# Reshaping a minibinder for General stress protein 26

The target, General stress protein 26 from Rhodobacterales: MSDHDLKTTFWDRVENVNVGMLSATGTDPRPMAHHARRDDGALWFLTAKHTDIGEDAAAGKDARYQIASGDAKIYAVVDGTLSIESSRDKLDEIWSPMDAAWFEEGKDDEDVRLVRFTPKSAEIWAHDSTAKAFYEMAKSAVSDDVANPGGHGKISF

The starting binder, 94 residues long: SELEREFFELLDEFLDDFQEVLDEVAEETGDPEYTELGRILQEALREWLPNVSDSMKEWAIALFRQFLASDDIDEKLAIGAMVVMLGKWAEENN

Here is the predicted structure of the unmutated complex.
């Protein structure tokens, strides 16, 4: 499967994943909900300025985002970078009613931080069978597997 | 500590149920490799997970509870995958 085909599959499926595990260099992983935007080449997160992720993004740290969804039929380990987006237009675009539950003063709350995750590379397990995708991912985690069956690959963005 | 005790009790329950899920997948698919993978994962996760921070243990406990409460095999596999990814992270960063 070509790099372009797997990249398309990633964007097609990641938008249907609710939660992933986000970790920046030197900090513990956290569960995070993303907003996928293929046209931006980015995953967007909303957080508060004083959280570990907010501080990591202000520092521009390298990060890893990991997802596992049977419903979306994708497992992925994505490497990239974090940054703070200051554009009010982008915040208005990303903000949803569900985000309002986390911020008492809405998107005008001065503690709100819009975090951009810019993917650079990913390892993807994207089989139509949930069990097969799980097997390939979990097997890779416990072994040095040099042979990669179909539906699994590494891509660049 | 009370956190560690709860963590290890739920880890044991999680791993037993995880093996049952993989045994069921093996039966449904006709592929016994799922059962063998379960045994390998139990050994790996018991090695990898105990050394994570208290905050990561609290998150793992939440995952174990969500796994144990679910009746959906696909949901259980996804939660199990997150536990595997957490364990792999711990192995790589210790």
């Amino acid at each position: 499967m070509s790099d372009h085909d797997l990249k398309t599959t990633f964007w097609d499926r990641v938008e249907n994943v609710n939660v992933g595990m986000l970790s920046a260099t030197g900090t513990d992983p956290r569960p995070m909900a993303h907003h996928a935007r293929r046209d931006d080449g980015a995953l967007w997160f909303l957080t508060a300025k004083h959280t570990d992720i907010g501080e990591d993004a202000a520092a521009g740290k390298d990060a890893r985002y990991q997802i596992a969804s049977g419903d979306a039929k994708i497992y992925a380990v994505v490497d990239g970078t974090l940054s703070i987006e200051s554009s009010r237009d982008k915040l208005d675009e990303i903000w949803s009613p569900m985000d309002a539950a986390w911020f008492e003063e809405g998107k005008d709350d001065e503690d709100v931080r819009l975090v951009r995750f810019t993917p650079k590379s990913a390892e993807i397990w994207a089989h139509d069978s949930t069990a097969k995708a799980f097997y390939e991912m979990a097997k890779s985690a416990v072994s040095d597997d040099v042979a990669n069956p179909g539906g699994h690959g590494k891509i660049s963005f | 500590s009370e956190l560690e005790r709860e963590f290890f009790e739920l880890l044991d329950e999680f791993l037993d149920d995880f093996q049952e899920v993989l045994d069921e997948v093996a039966e449904e698919t006709g592929d016994p490799e799922y059962t063998e993978l379960g045994r390998i994962l139990q050994e790996a996760l018991r090695e990898w997970l105990p050394n994570v921070s208290d905050s990561m243990k609290e998150w793992a406990i939440a995952l174990f509870r969500q796994f144990l409460a679910s009746d959906d095999i696909d949901e259980k596999l996804a939660i199990g995958a997150m536990v595997v990814m957490l364990g792999k992270w711990a192995e790589e960063n210790n």

The site combines a target helix spanning Thr130 to Val142, strands bearing Met21 and Arg64 to Val77, and a loop containing Asp28 and Pro29. Every structure and outcome here is a computer prediction, not a measurement. Each candidate carries mutations made to the incumbent, the best design so far.

## Ser55Gln, Leu77Tyr, Lys88Ile

What comes of glutamine in place of Ser55, tyrosine in place of Leu77 and isoleucine in place of Lys88? A large predicted loss. Tyr77 adds contact with target Thr130, but Ile88 cannot reproduce lysine's hydrogen bond to the backbone of target Ala141. Binder Trp48 and Leu86 also lose packing.

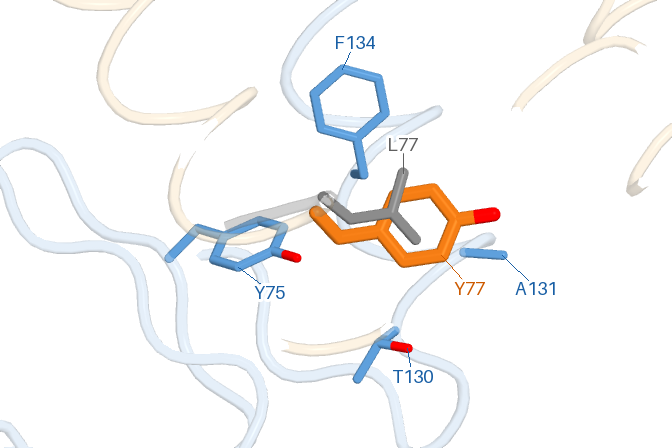
Tyrosine (orange) in place of Leu77 (gray), with target Thr130, Ala131 and Phe134 (blue). These views use one predicted model apiece and draw its polar contacts as dashes; the text counts only contacts that most of the models share.

## Glu33Gly, Ile40Glu, Trp59Val

How about glycine in place of Glu33, glutamate in place of Ile40 and valine in place of Trp59? This candidate scores far above the start and becomes the incumbent.

Position 40 trades packing against target Val142 for a salt bridge with target Lys139. The smaller Val59 gives up target Pro29 and Pro31 but keeps Met21, which binder Leu63 now reaches too. Charge pairing and a closer fit may outweigh the hydrogen bond lost between position 33 and target Tyr135, though no mutation is tested alone.

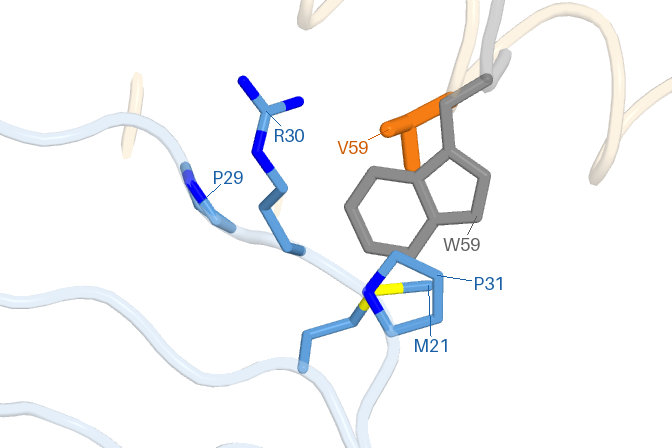
Valine in place of Trp59, with target Met21, Pro29 and Pro31.

## Gly33Glu, Leu77Ser, Met82Gln

What follows from glutamate in place of Gly33, serine in place of Leu77 and glutamine in place of Met82? The modelled interface deteriorates sharply. Ser77 retains only target Phe134, Gln82 leaves target Met21, Gln66 and Ile67 for Ala68, and Glu33 finds no lasting partner. Polar side chains probably cover these patches less well.

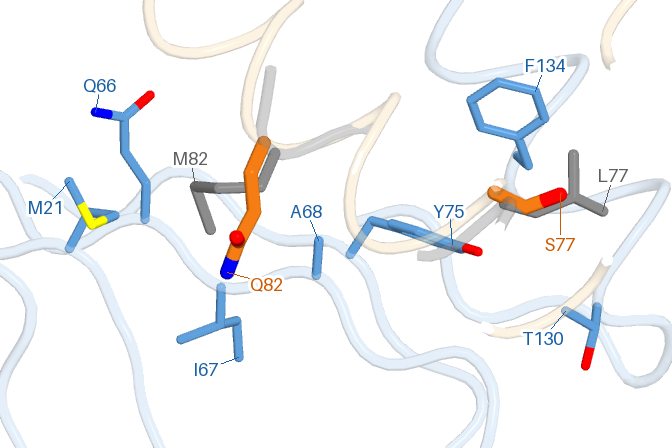
Glutamine in place of Met82 and serine in place of Leu77, with target Met21, Ala68 and Phe134.

## Val59Asn, Asp74Gly, Glu92Arg

Where do asparagine in place of Val59, glycine in place of Asp74 and arginine in place of Glu92 leave us? The candidate scores far below the incumbent. Arg92 turns a salt bridge with target Arg64 into a likely repulsion. Asn59 exchanges packing on target Met21 for a backbone hydrogen bond to Pro29, and Gly74 only grazes target Thr130.

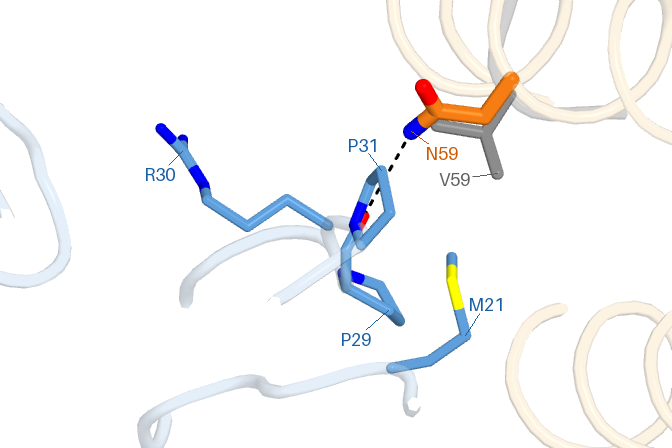
Asparagine in place of Val59, with target Met21 and Pro29.

## Tyr34Leu, Leu77Phe, Met82Tyr

What happens with leucine in place of Tyr34, phenylalanine in place of Leu77 and tyrosine in place of Met82? The predicted loss is large. Tyr82 hydrogen-bonds to the target backbone at Val19 and Ala68, but its ring may crowd binder Val59 and Leu63, which both leave target Met21. Lacking a hydroxyl, Leu34 forfeits the backbone bonds to target Ala131 and Lys132.

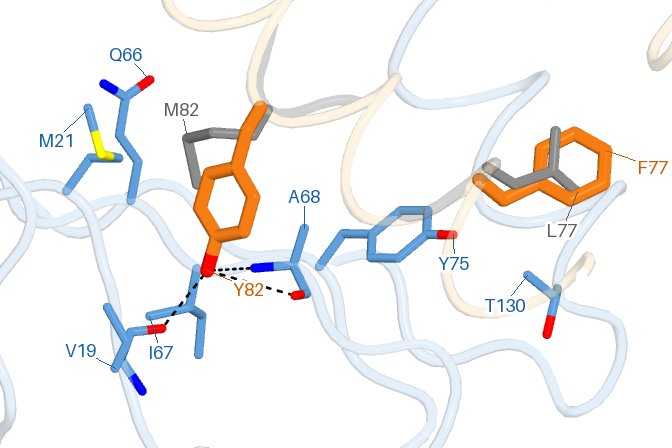
Tyrosine in place of Met82 and phenylalanine in place of Leu77, with target Val19, Met21 and Thr130.

## Gly33Glu, Met85Leu, Trp89Glu

And glutamate in place of Gly33, leucine in place of Met85 and glutamate in place of Trp89? This is inferior by the score. Leu85 loses target Gln66 and Tyr75. Glu89 hydrogen-bonds to target Gln66 but surrenders the ring's broad packing over Ser23, Asp28 and Pro29, and binder Glu92 loses its salt bridge.

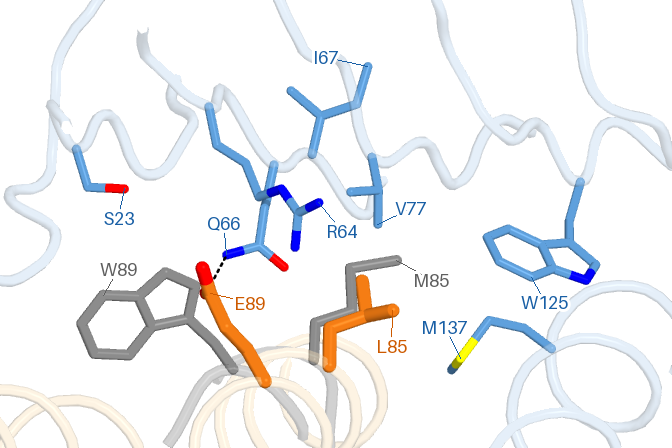
Leucine in place of Met85 and glutamate in place of Trp89, with target Ser23, Gln66 and Met137.

## Phe18His, Val84Leu, Lys88Arg

How do histidine in place of Phe18, leucine in place of Val84 and arginine in place of Lys88 fare? They score far below the incumbent. The contacts explain little: His18 and Arg88 keep their partners, and Leu84 touches more of the target helix, although binder Met85 and Trp89 shed some packing.

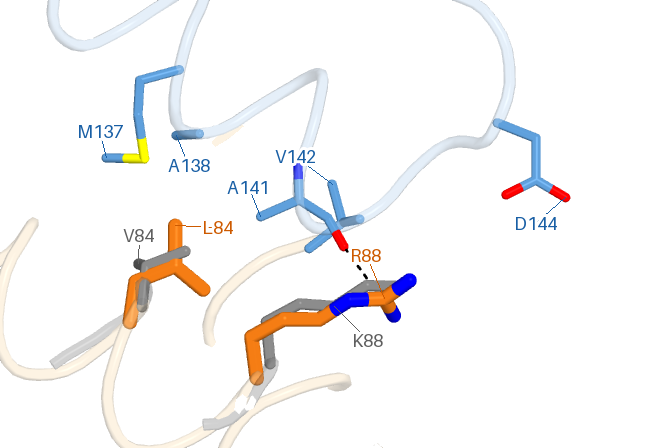
Leucine in place of Val84 and arginine in place of Lys88, with target Met137 and Ala141.

## Leu41Trp, Ser55Gln, Met85Asn

What of tryptophan in place of Leu41, glutamine in place of Ser55 and asparagine in place of Met85? The modelled interface deteriorates greatly. New hydrogen bonds reach target Arg30 and Gln66, but the short, polar Asn85 abandons target Tyr75, Val77 and Met137. That hydrophobic packing may be worth more than the bonds.

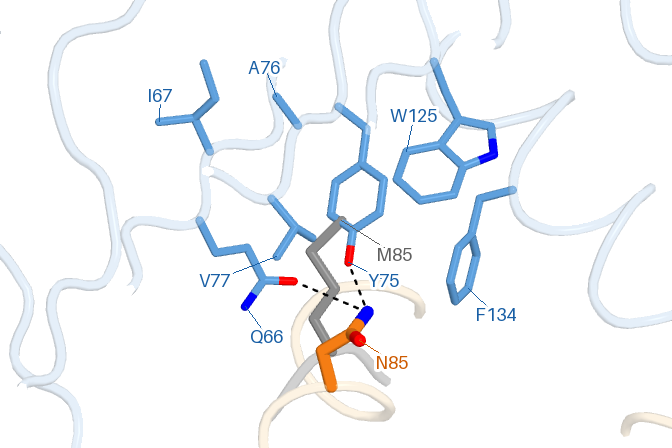
Asparagine in place of Met85, with target Gln66, Tyr75 and Val77.

## Asp74Tyr, Met82His, Met85Val

Which way do tyrosine in place of Asp74, histidine in place of Met82 and valine in place of Met85 take us? To a large predicted loss. Tyr74 still meets target Thr130, but His82 leaves target Met21, as do binder Val59 and Leu63. Val85 reaches only target Gln66, suggesting that methionine's length matters.

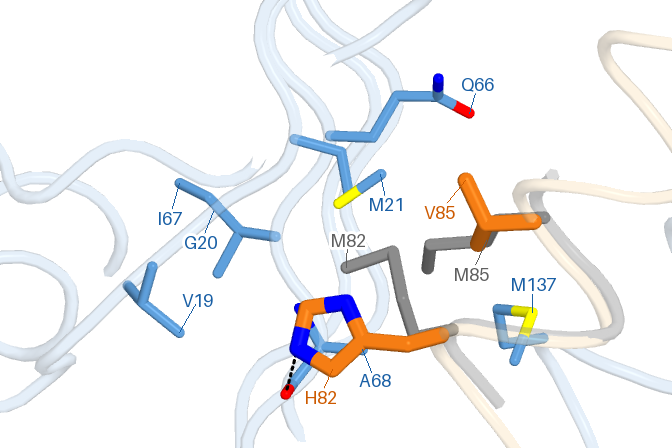
Histidine in place of Met82 and valine in place of Met85, with target Met21, Gln66 and Ala68.

## Leu22Tyr, Ser53Asp, Met82His

What should we expect from tyrosine in place of Leu22, aspartate in place of Ser53 and histidine in place of Met82? The result is far inferior by the score. Asp53 sets a negative charge beside target Asp28, where serine offered a hydrogen bond. Tyr22 merely brushes target Phe134, and His82 again misses target Met21.

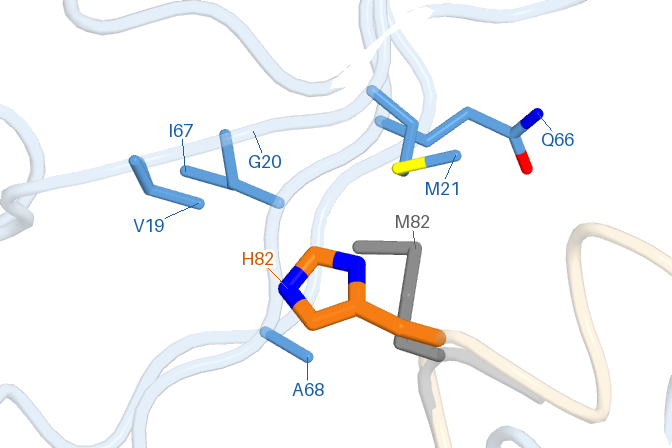
Histidine in place of Met82, with target Met21 and Ile67.

## Leu37Lys, Val84Glu, Met85Val

How does the binder take lysine in place of Leu37, glutamate in place of Val84 and valine in place of Met85? It scores far below the incumbent. No reliable bound arrangement emerges, so new contacts cannot be read. Burying charges against target Phe134 and Met137 is a plausible cause.

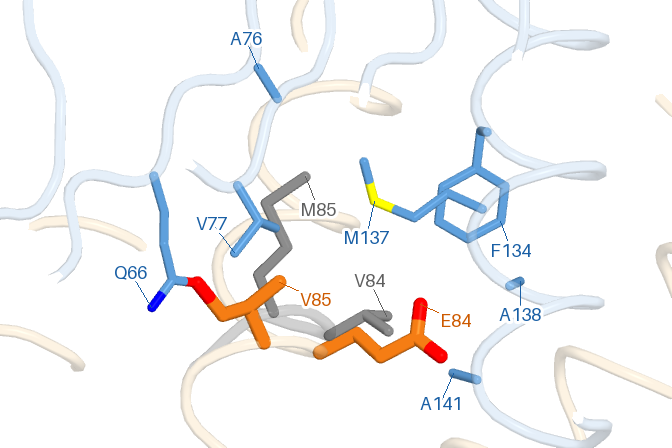
Valine in place of Met85 and glutamate in place of Val84, with target Val77 and Met137.

## Ser53Tyr, Ser55Asp, Ala81Met

What do tyrosine in place of Ser53, aspartate in place of Ser55 and methionine in place of Ala81 bring? A steep predicted loss. Met81 touches more target residues than alanine does, yet binder Leu63 and Met82 lose packing, as though its bulk props the surfaces apart. Tyr53 also drops the hydrogen bond to target Asp28.

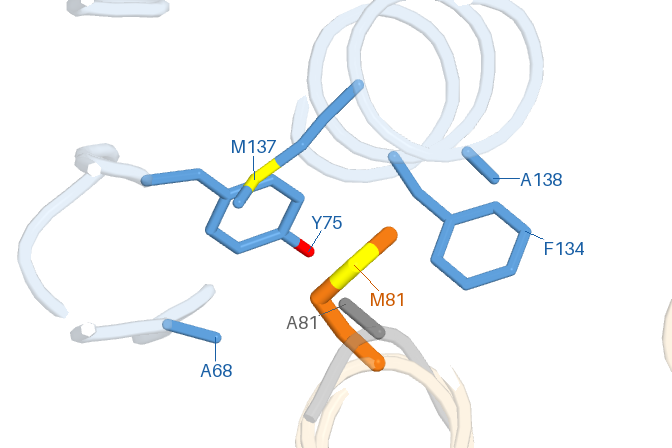
Methionine in place of Ala81, with target Tyr75, Phe134 and Met137.

## Leu37Lys, Leu41Tyr, Met56Gln

And with lysine in place of Leu37, tyrosine in place of Leu41 and glutamine in place of Met56? The candidate is far inferior by the score and cannot be placed on the target with confidence. Both leucines lie against target Phe134 and Ala138 in the incumbent, so added polarity probably disrupts a hydrophobic seam.

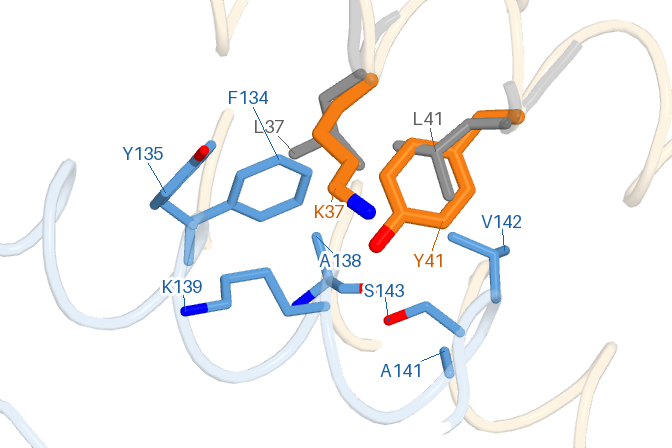
Lysine in place of Leu37 and tyrosine in place of Leu41, with target Phe134 and Ala138.

## Tyr34Thr, Leu86Asn, Trp89Tyr

What results from threonine in place of Tyr34, asparagine in place of Leu86 and tyrosine in place of Trp89? The modelled interface deteriorates markedly. Thr34 lacks tyrosine's bonds to the target backbone. Asn86 leaves target Met21 and Pro29 to hydrogen-bond with Gln66, while Tyr89 shifts to target Arg64, probably leaving the loop less well covered.

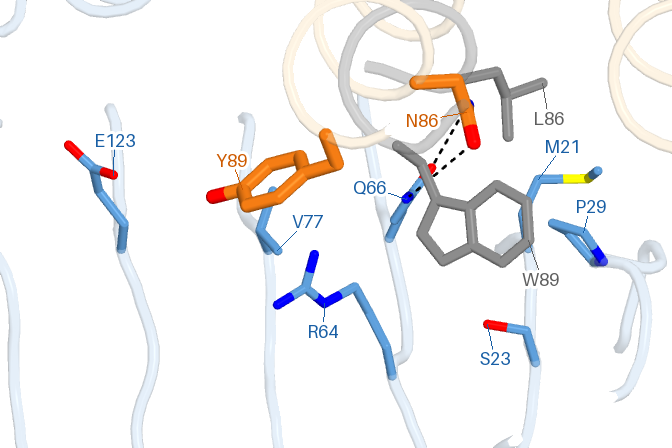
Tyrosine in place of Trp89 and asparagine in place of Leu86, with target Pro29, Arg64 and Gln66.

## Gln42Arg, Ala44Thr, Ala60Leu

How do arginine in place of Gln42, threonine in place of Ala44 and leucine in place of Ala60 compare? They give a predicted gain and a new incumbent. Thr44 rests against target Val142, which alanine scarcely reaches. That may help, but Arg42 and Leu60, neither in lasting contact with the target, could contribute indirectly.

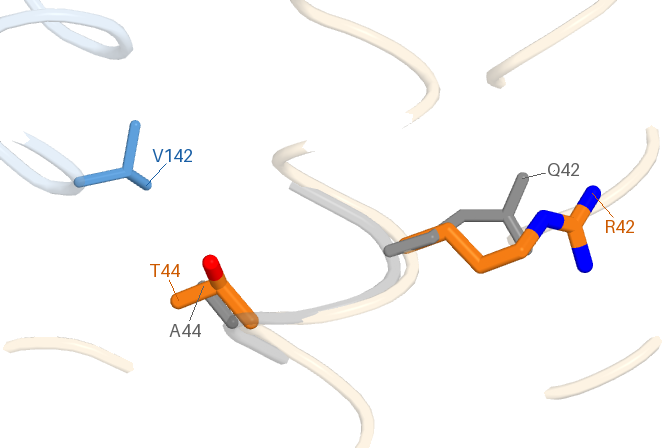
Threonine in place of Ala44 and arginine in place of Gln42, with target Val142.

## What does this target want?

The best design scores far above the start, with a confidently predicted interface. It carries forward Gly33, Glu40, Arg42, Thr44, Val59 and Leu60: SELEREFFELLDEFLDDFQEVLDEVAEETGDPGYTELGRELRETLREWLPNVSDSMKEVLIALFRQFLASDDIDEKLAIGAMVVMLGKWAEENN

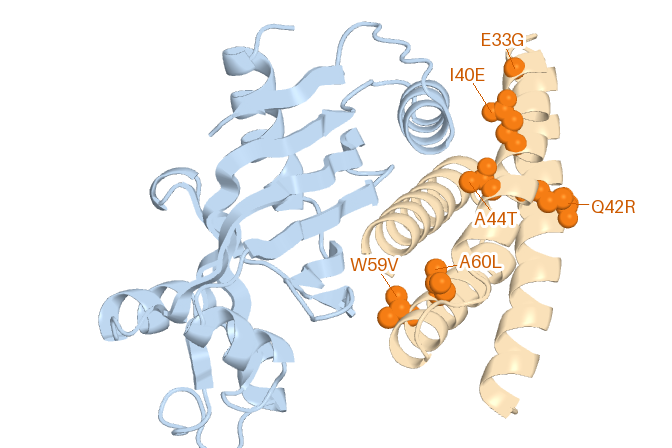
The final complex, with the target pale blue, the binder pale orange and mutated side chains as orange spheres.

Because the mutations come in groups, each position's preference is an inference. Along the target helix, the predictions favor binder leucines at 37, 41 and 77 around target Phe134, a hydrogen-bonding tyrosine at 34, glutamate at 40 and threonine at 44. Over the strands and loop, they favor flexible methionines at binder positions 82 and 85, compact side chains at 59 and 81, leucine at 86 and tryptophan at 89.

They disfavor charges at binder positions 37 and 84, like charges facing target Asp28 or Arg64, and new hydrogen bonds that cost hydrophobic packing around target Met21 or Val77.